Tuning a three-helix minibinder against an HTH HARE-type domain from Mycoplasma

The target is an HTH HARE-type domain-containing protein from Mycoplasma, and the sequence here may be only one domain of it: MTRTMLDITYEILSEVDKQTLKQIYAVVAKELKPRWKEEQSHLSVPEIETNKLGELYKLLTVDGRFLRTKEGSWTLVEKYTIEERKALKLQVKDTLD
The binder is a 90-residue minibinder, and its starting sequence is: SEEEELEEMKEILESLLSESEMKKLEKTLADILKNILKKDGEDGDDDEGMSDEEIDRKAKKLAKKLRKSLKEDFKEIIDYYEKIEKELEN

Predicted structure:
């Protein structure tokens, strides 16, 4: 059974709310780097990690399960209502007269 | 409603791809890559280490690539929803 970067991320964010990209990547890379080295044995480790960091960010951004807060951390959409998600992502004017 | 969801998606796209957010991403990527590519505790090994300038260039290129890829992906999604919205108006 093969775990993906997003499988690991989902588990992280299920246990510990709001993690930065750096924190998530550290956990993801710790588990997956040996496999990445096998899959991309023609690339140097620096190139592998650069590619995987970018891929992780893109996957988090386009996958509807994950939400980026205005502070730059990531969390799970399922933990919040629509109104809470708006408050986390955007500065909404507090008063509408 | 579908109109509110479309506008929310446009706001998310504009926020994520704004100049300020992309600068934050570039800085975040550079910070992470410096932590990864310089290796903790490494000294005296200049053939395997990357300079800060090389890492900054990689982070900038990566951020630019991500911005383009995300812009294309979100534009495709937004165009799809706009088409549906117009069909519902008619």
């Amino acid at each position: 059974m093969t775990r993906t970067m997003l499988d690991i991320t989902y588990e992280i964010l299920s246990e510990v709310d709001k993690q930065t990209l750096k924190q998530i990547y550290a956990v993801v890379a710790k588990e997956l780097k040996p496999r990445w080295k096998e899959e991309q044995s023609h690339l140097s480790v620096p190139e592998i990690e650069t590619n995987k960091l970018g891929e992780l960010y893109k996957l988090l951004t386009v996958d509807g399960r994950f939400l980026r807060t205005k502070e730059g951390s990531w969390t799970l959409v399922e933990k919040y209502t629509i109104e809470e998600r708006k408050a986390l992502k955007l500065q909404v004017k507090d008063t509408l007269d | 409603s579908e109109e509110e969801e479309l506008e929310e998606m446009k706001e998310i796209l504009e926020s994520l791809l704004s100049e300020s957010e992309m600068k934050k991403l570039e800085k975040t990527l550079a910070d992470i890559l410096k932590n990864i590519l310089k290796k903790d505790g490494e000294d005296g090994d200049d053939d395997e280490g990357m300079s800060d300038e090389e890492i900054d260039r990689k982070a900038k290129k990566l951020a630019k690539k991500l911005r383009k890829s995300l812009k294309e992906d979100f534009k495709e999604i937004i165009d799809y929803y706009e088409k549906i919205e117009k069909e519902l108006e008619n």

The binding site lies mostly on the target's helices. It offers greasy and aromatic side chains (Leu21, Tyr25, Val45, Pro46, Leu53, Tyr57, Val62), small or polar ones (Thr50, Gly54, Thr61), and charged ones (Lys22, Glu49, Lys58), with Arg68 on a strand. The starting binder meets it mainly with helices 2 and 3. Leu25, Leu29, Ile32, Leu33, Ile36 and Leu37 line helix 2, while Leu62, Leu66, Leu70 and Phe74 line helix 3. Binder acids pair with target bases: Glu21 with Arg68, Asp31 with Lys22, Asp73 with Lys58.

Every structure and every verdict below is computed; nobody has measured binding. Each variant is compared with the parent sequence, meaning the best design up to that point, which at first is the starting one.

Change: Ile12 to His, in the binder's helix 1. Predicted effect on the binder's hold on the target: tighter. Ile12 makes only slight contact with the target's Lys89. His12 packs against Lys89 and Leu90, and its side chain hydrogen-bonds to the backbone of Leu90. The likely reason is polarity, since histidine can form a hydrogen bond and isoleucine's hydrocarbon chain cannot. Binder residues Ser15 and Ser18 also gain contacts, with Leu90 and Thr95. His12 becomes part of the parent sequence.

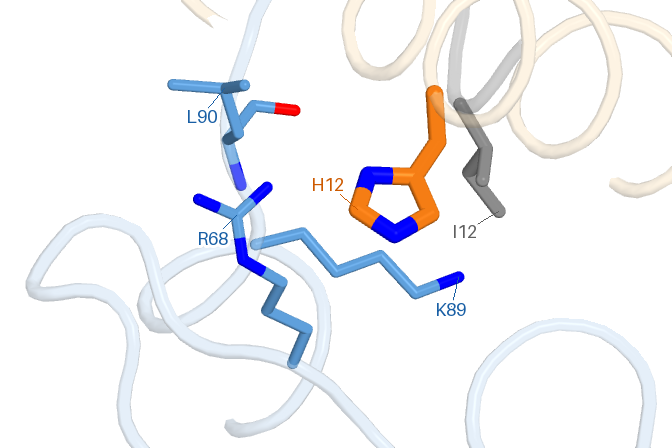
Ile12 to His beside the target's Arg68, Lys89 and Leu90, with the old side chain gray, the new one orange and the target's residues blue. Only one of the repeated predictions is pictured each time, with dashes for its possible hydrogen bonds; the text counts only contacts that most of the models share.

Provided Ile36 to Trp (helix 2) and Asp73 to Asn (helix 3) are both present, the binder's hold on the target is predicted to loosen greatly. Ile36 packs on the target's Tyr25 and Glu49; Trp36 keeps both and adds Ala29. Asp73 forms a salt bridge with Lys58, and Asn73 hardly meets that lysine. Asparagine carries no charge, so losing the salt bridge may contribute, but the bulk of tryptophan may too, and this variant cannot separate them. The parent sequence keeps Ile36 and Asp73.

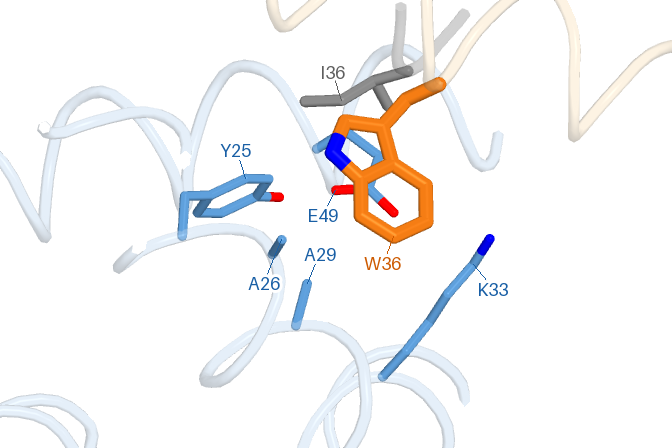
Ile36 to Trp near the target's Tyr25, Ala26, Ala29, Lys33 and Glu49.

Now, when it comes to Ser20 to Ala, at the helix 2 end nearest the target's Thr95, predicted binding to the target stays about where it was. Ser20 has only a slight contact with Thr95, and Ala20 has none that lasts. An inference is that so small a side chain had little to lose. The parent sequence keeps Ser20.

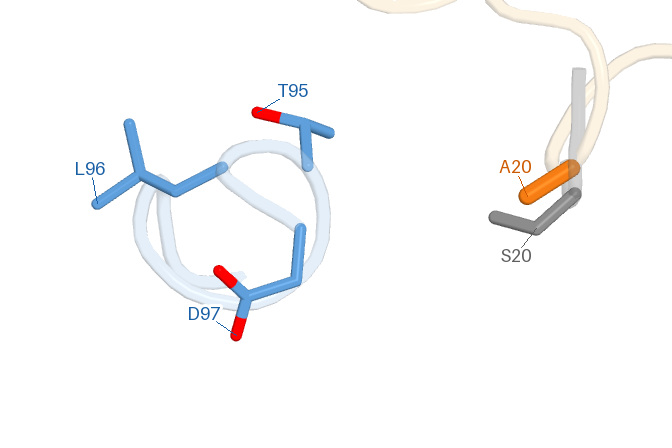
Ser20 to Ala near the target's Thr95, Leu96 and Asp97.

Leu70 to Gln, in helix 3, binding outlook: likely neutral. Leu70 packs on the target's Tyr57, Lys58 and Thr61. Gln70 stays on Tyr57, reaches Gly54, and its side chain hydrogen-bonds to the backbone of Gly54, but it leaves Lys58 and Thr61. The whole pose shifts as well, and His12 loses its contacts with Lys89 and Leu90. Perhaps the new polar bond offsets the lost greasy contact. The parent sequence keeps Leu70.

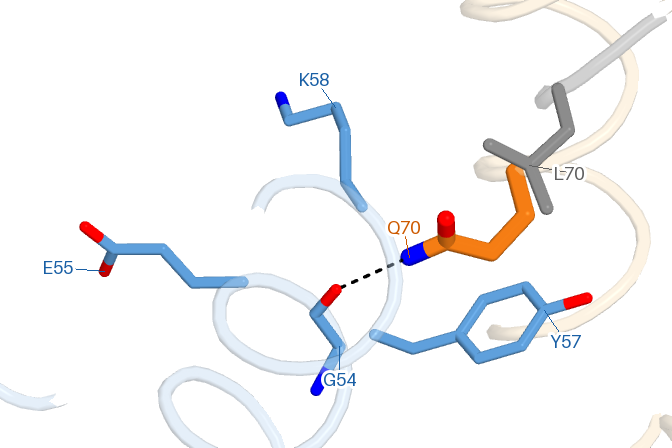
Leu70 to Gln near the target's Gly54, Glu55, Tyr57 and Lys58, with the old binder laid onto the new pose.

Change: Asp40 to Met, at the end of helix 2, together with Leu70 to Met. Predicted effect on the binder's hold on the target: far looser. Asp40 has no steady contact in the parent sequence, whereas Met40 packs on the target's Pro46. Met70 keeps Tyr57 and Lys58 and swaps Thr61 for Gly54. His12 moves from Lys89 and Leu90 to Thr61, where it again finds a backbone to bond to. These contacts do not explain so large a drop, and neither substitution can be blamed alone. Both are left out of the parent sequence.

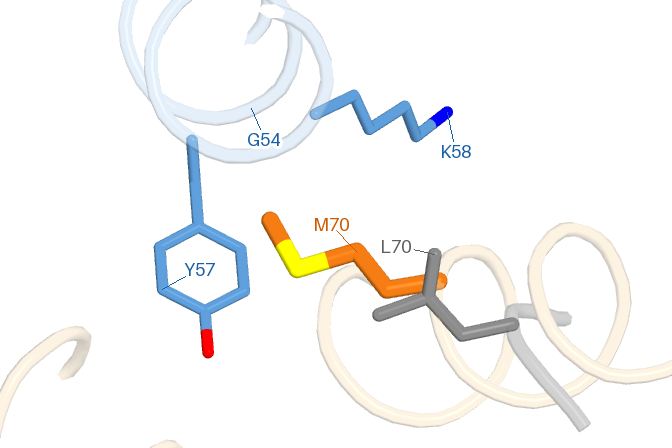
Leu70 to Met near the target's Gly54, Tyr57 and Lys58, with the old binder laid onto the new pose.

Provided Ser18 to Leu, in the loop before helix 2, and Asp40 to Tyr are both present, the binder's hold on the target is predicted to stay about the same. Leu18 gives up Ser18's contact with the target's Thr95. Tyr40 packs on Val45 and Pro46, as a large aromatic ring can. Against that, the pose shifts, His12 loses Lys89 and Leu90, and the binder's Lys39 comes close to the target's Lys33, like charge to like. Gains and losses may simply cancel. The parent sequence is unchanged.

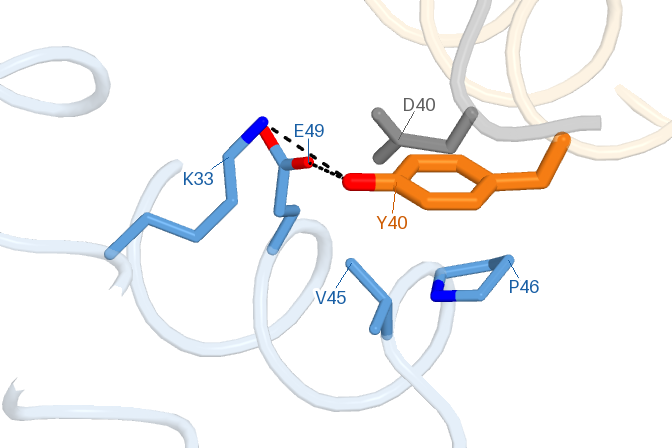
Asp40 to Tyr near the target's Lys33, Val45, Pro46 and Glu49.

Now, when it comes to Ile32 to Phe, in the middle of helix 2, predicted binding to the target gets far worse. Ile32 packs on the target's Leu21, Lys22 and Leu53. Phe32 keeps Lys22 and Leu53 but trades Leu21 for Tyr25, and the pose shifts around it. This substitution stands alone, so the drop belongs to it. The likely cause is size: phenylalanine is just as greasy as isoleucine, but bulkier. Ile32 stays.

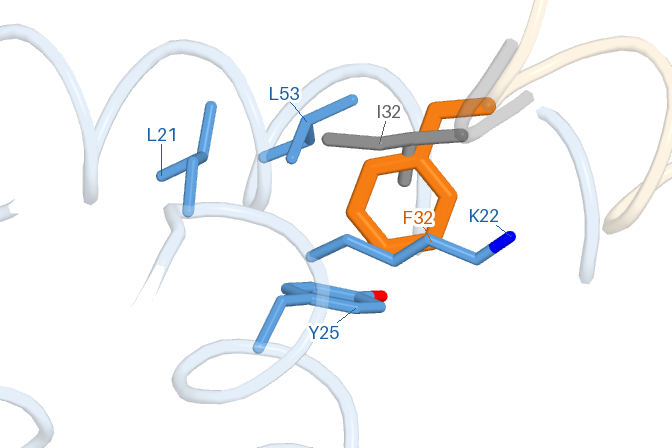
Ile32 to Phe near the target's Leu21, Lys22, Tyr25 and Leu53.

Leu37 to Val, further along helix 2, binding outlook: likely neutral. Leu37 packs on the target's Pro46; Val37, which is shorter, makes no steady contact. The lost contact apparently carries little weight in the prediction. The parent sequence keeps Leu37.

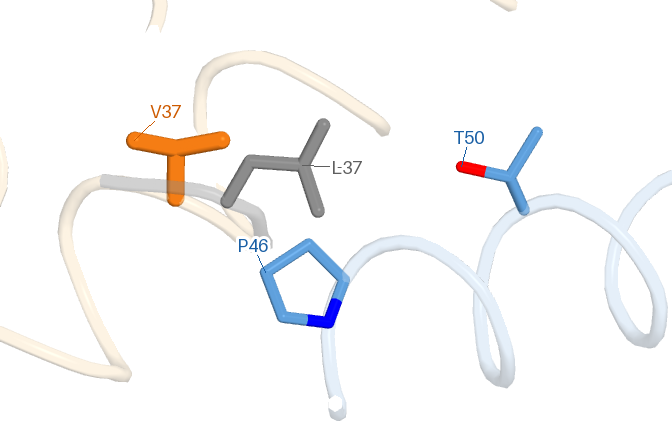
Leu37 to Val near the target's Pro46 and Thr50.

Change: Ser20 to Glu. Predicted effect on the binder's hold on the target: neither tighter nor looser, to any clear degree. Like Ala20, Glu20 loses the slight touch on the target's Thr95 and finds nothing steady in its place. A charge that meets no partner probably has little to add here. Ser20 stays.

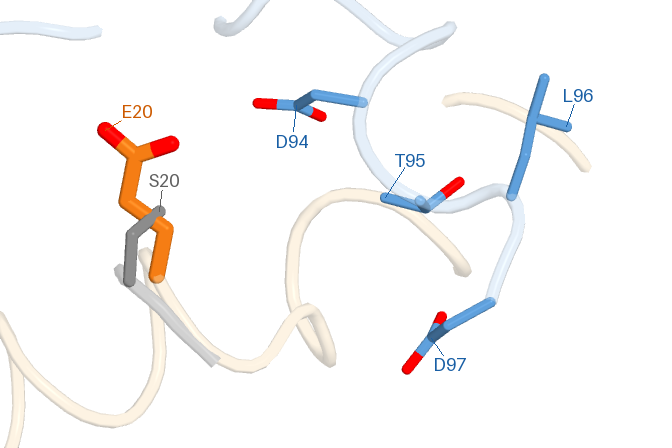
Ser20 to Glu near the target's Asp94, Thr95, Leu96 and Asp97.

Provided Ser18 to Lys and Ile36 to Lys are both present, the binder's hold on the target is predicted to loosen greatly. Lys18 loses Ser18's contact with the target's Thr95. Lys36 still packs on Tyr25 and Glu49, the same two residues Ile36 meets, but the pose shifts and His12 comes away from Lys89 and Leu90. A charged chain is probably a poor stand-in for a greasy one beside Tyr25, although the pair leaves the blame unproven. Neither lysine is kept.

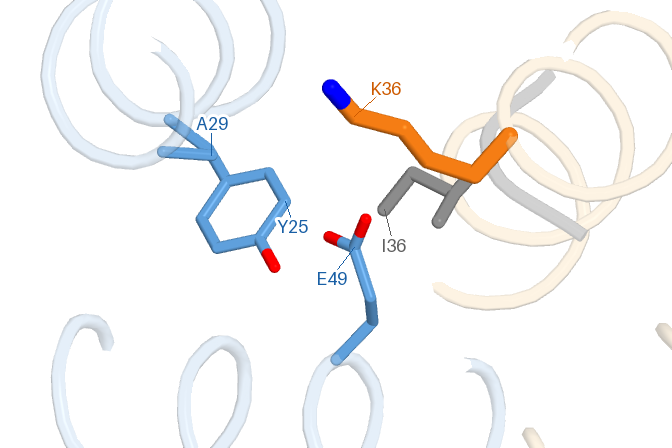
Ile36 to Lys near the target's Tyr25, Ala29 and Glu49.

Now, when it comes to Leu25 to Glu (helix 2) with Leu70 to Thr (helix 3), predicted binding to the target gets far worse. Glu25 still packs on the target's Tyr57, as Leu25 does. Thr70 keeps Tyr57 and Lys58 but loses Thr61. The pose shifts too. Putting a charge where a greasy side chain met an aromatic one is a plausible cause, but the two substitutions arrive together and cannot be told apart. The parent sequence keeps both leucines.

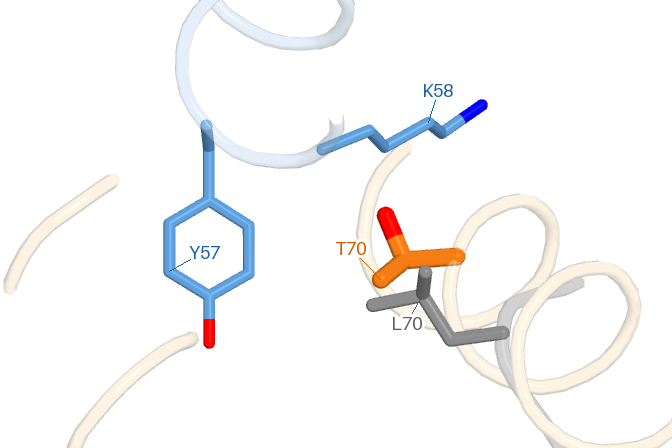
Leu70 to Thr near the target's Tyr57 and Lys58, with the old binder laid onto the new pose.

Asp31 to Val with Ile36 to Trp, both in helix 2, binding outlook: likely strongly negative. Asp31 forms a salt bridge with the target's Lys22, and Ile36 packs on Tyr25 and Glu49. For this variant the computation does not settle on a trustworthy placement, so no new contacts can be read. Uncharged valine cannot form the salt bridge, which may matter, but tryptophan at 36 is present as well. The parent sequence keeps Asp31 and Ile36.

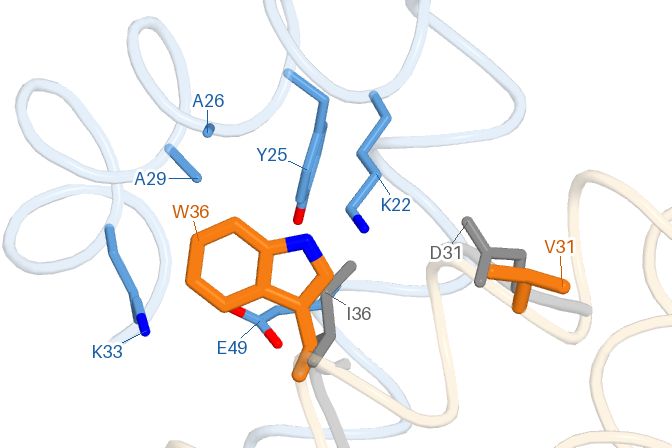
Ile36 to Trp and Asp31 to Val near the target's Lys22, Tyr25, Ala26, Ala29, Lys33 and Glu49.

Change: Glu21 to Asp (helix 2) with Leu62 to Gln (helix 3). Predicted effect on the binder's hold on the target: neither tighter nor looser, to any clear degree. Asp21 keeps the salt bridge with the target's Arg68, as its matching charge allows, but loses Glu21's contact with Leu90. Gln62 exchanges Leu62's packing on Gly54 for a faint touch on Thr50. The parent sequence keeps Glu21 and Leu62.

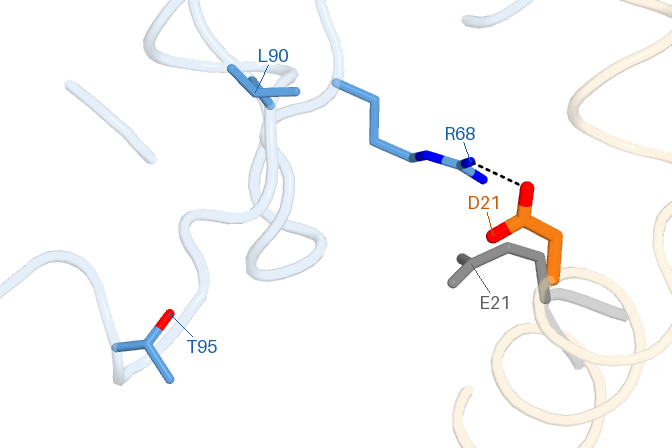
Glu21 to Asp near the target's Arg68, Leu90 and Thr95.

Provided Glu11 to Lys (helix 1) and Glu21 to Pro are both present, the binder's hold on the target is predicted to stay about the same. Glu11 only grazes the target's Val92, and Lys11 has no steady contact. Pro21, having no charge, gives up the salt bridge with Arg68, along with the contact on Leu90. The pose shifts, and Met9, Asp40 and Leu70 pick up contacts with Val62, Pro46 and Gly54, which may compensate. Neither substitution is kept.

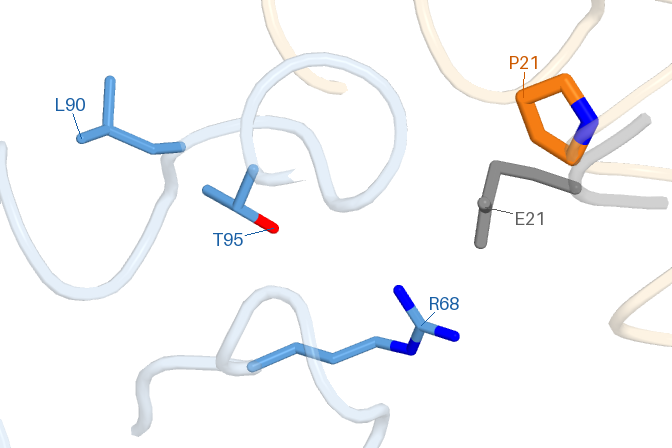
Glu21 to Pro near the target's Arg68, Leu90 and Thr95.

Now, when it comes to Leu16 to Ile (helix 1) with Leu33 to Ile (helix 2), predicted binding to the target gets better. Leu16 packs on the target's Arg68, while Ile16 packs on Thr61. Leu33 packs on Thr50 and Leu53, and Ile33 only brushes them. Elsewhere Met9 gains Val62 and Ile36 gains Pro46, while His12 gives up Lys89 and Leu90. Leucine and isoleucine are equally greasy and equal in size, differing only in branching, so a subtle change in fit is the likeliest reading. Which of the two matters is unknown. Both join His12 in the parent sequence.

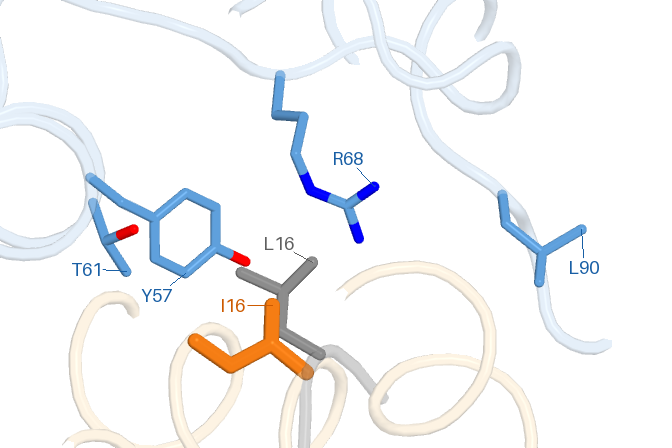
Leu16 to Ile near the target's Tyr57, Thr61, Arg68 and Leu90.

Ile32 to Lys binding outlook: likely strongly negative. Ile32 still packs on the target's Leu21, Lys22 and Leu53. With Lys32, no placement can be trusted. The probable trouble is a positive charge put in a greasy spot that also holds the target's own Lys22. Ile32 stays.

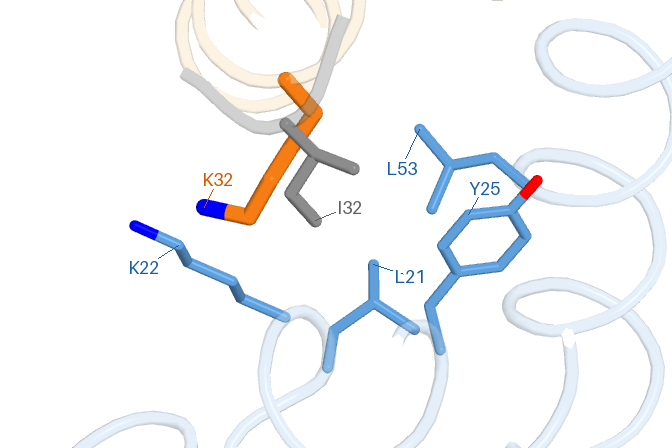
Ile32 to Lys near the target's Leu21, Lys22, Tyr25 and Leu53.

Change: Leu62 to Met. Predicted effect on the binder's hold on the target: neither tighter nor looser, to any clear degree. In the current parent sequence Leu62 barely reaches the target's Thr50, and the longer, more flexible Met62 packs on it. That one added contact seems to count for little. Leu62 stays.

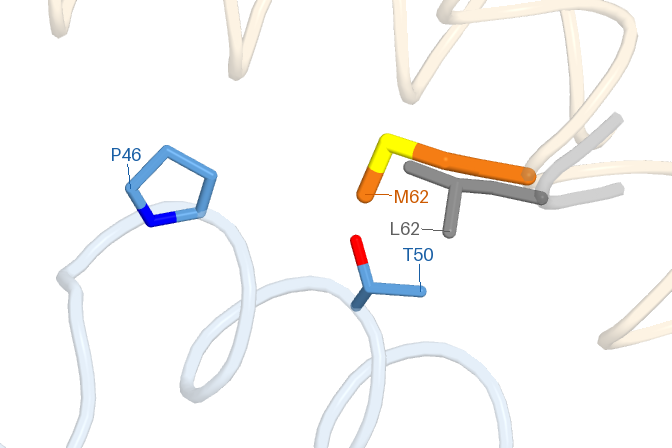
Leu62 to Met near the target's Pro46 and Thr50.

The overall best is therefore the starting design with three substitutions, Ile12 to His, Leu16 to Ile and Leu33 to Ile, and it is predicted to bind far better than the start: SEEEELEEMKEHLESILSESEMKKLEKTLADIIKNILKKDGEDGDDDEGMSDEEIDRKAKKLAKKLRKSLKEDFKEIIDYYEKIEKELEN

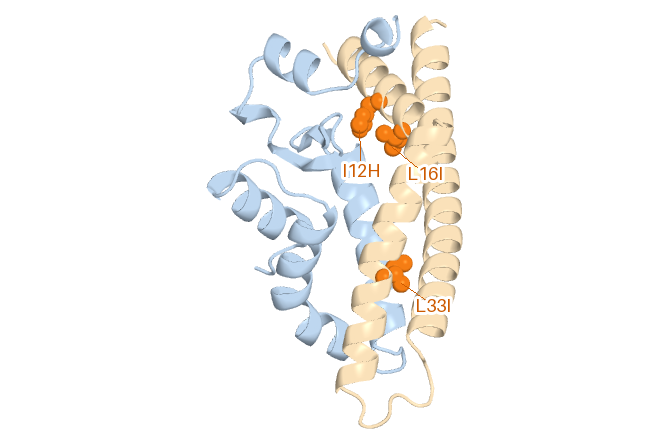
The whole final complex, with the target pale blue, the binder pale orange, and the side chains that differ from the start shown as orange spheres.

In its modelled complex, His12 packs on the target's Thr61 and its side chain hydrogen-bonds to the backbone there, rather than at Leu90.

What does this target want from a binder? The predictions favor a greasy helix 2 of the right size. Position 32 is the clearest case: isoleucine suits the spot formed by Leu21, Lys22 and Leu53, and both a bulkier ring and a charge, each tried alone, are predicted to be far worse. Position 36, facing Tyr25 and Glu49, also seems to want isoleucine. Tryptophan and lysine there appear only in much weaker variants, though always beside a second substitution. Leu25 on Tyr57 and Leu29 on Leu53 complete this stripe; glutamate at 25 is suspect but not isolated, and Leu29 is untested.

Acids at 31 and 73 suit the target's Lys22 and Lys58. Removing either charge occurs only in far weaker pairs, so keeping both is sensible rather than proven. The acid at 21, facing Arg68, looks less critical, since even proline is tolerated alongside another substitution.

In helix 1, histidine at 12 is favored on its own evidence, while isoleucine at 16 and 33 is favored only as a pair. Position 70 accepts glutamine, but methionine and threonine there come in poor pairs. Positions 20, 37 and 62 tolerate the single changes tried, so they offer room but little predicted gain.

Avoid, then, bulk or charge at 32, and be wary of both at 36. Be wary, too, of judging a variant by one new contact: several gain contacts and are still predicted to bind no better, or far worse.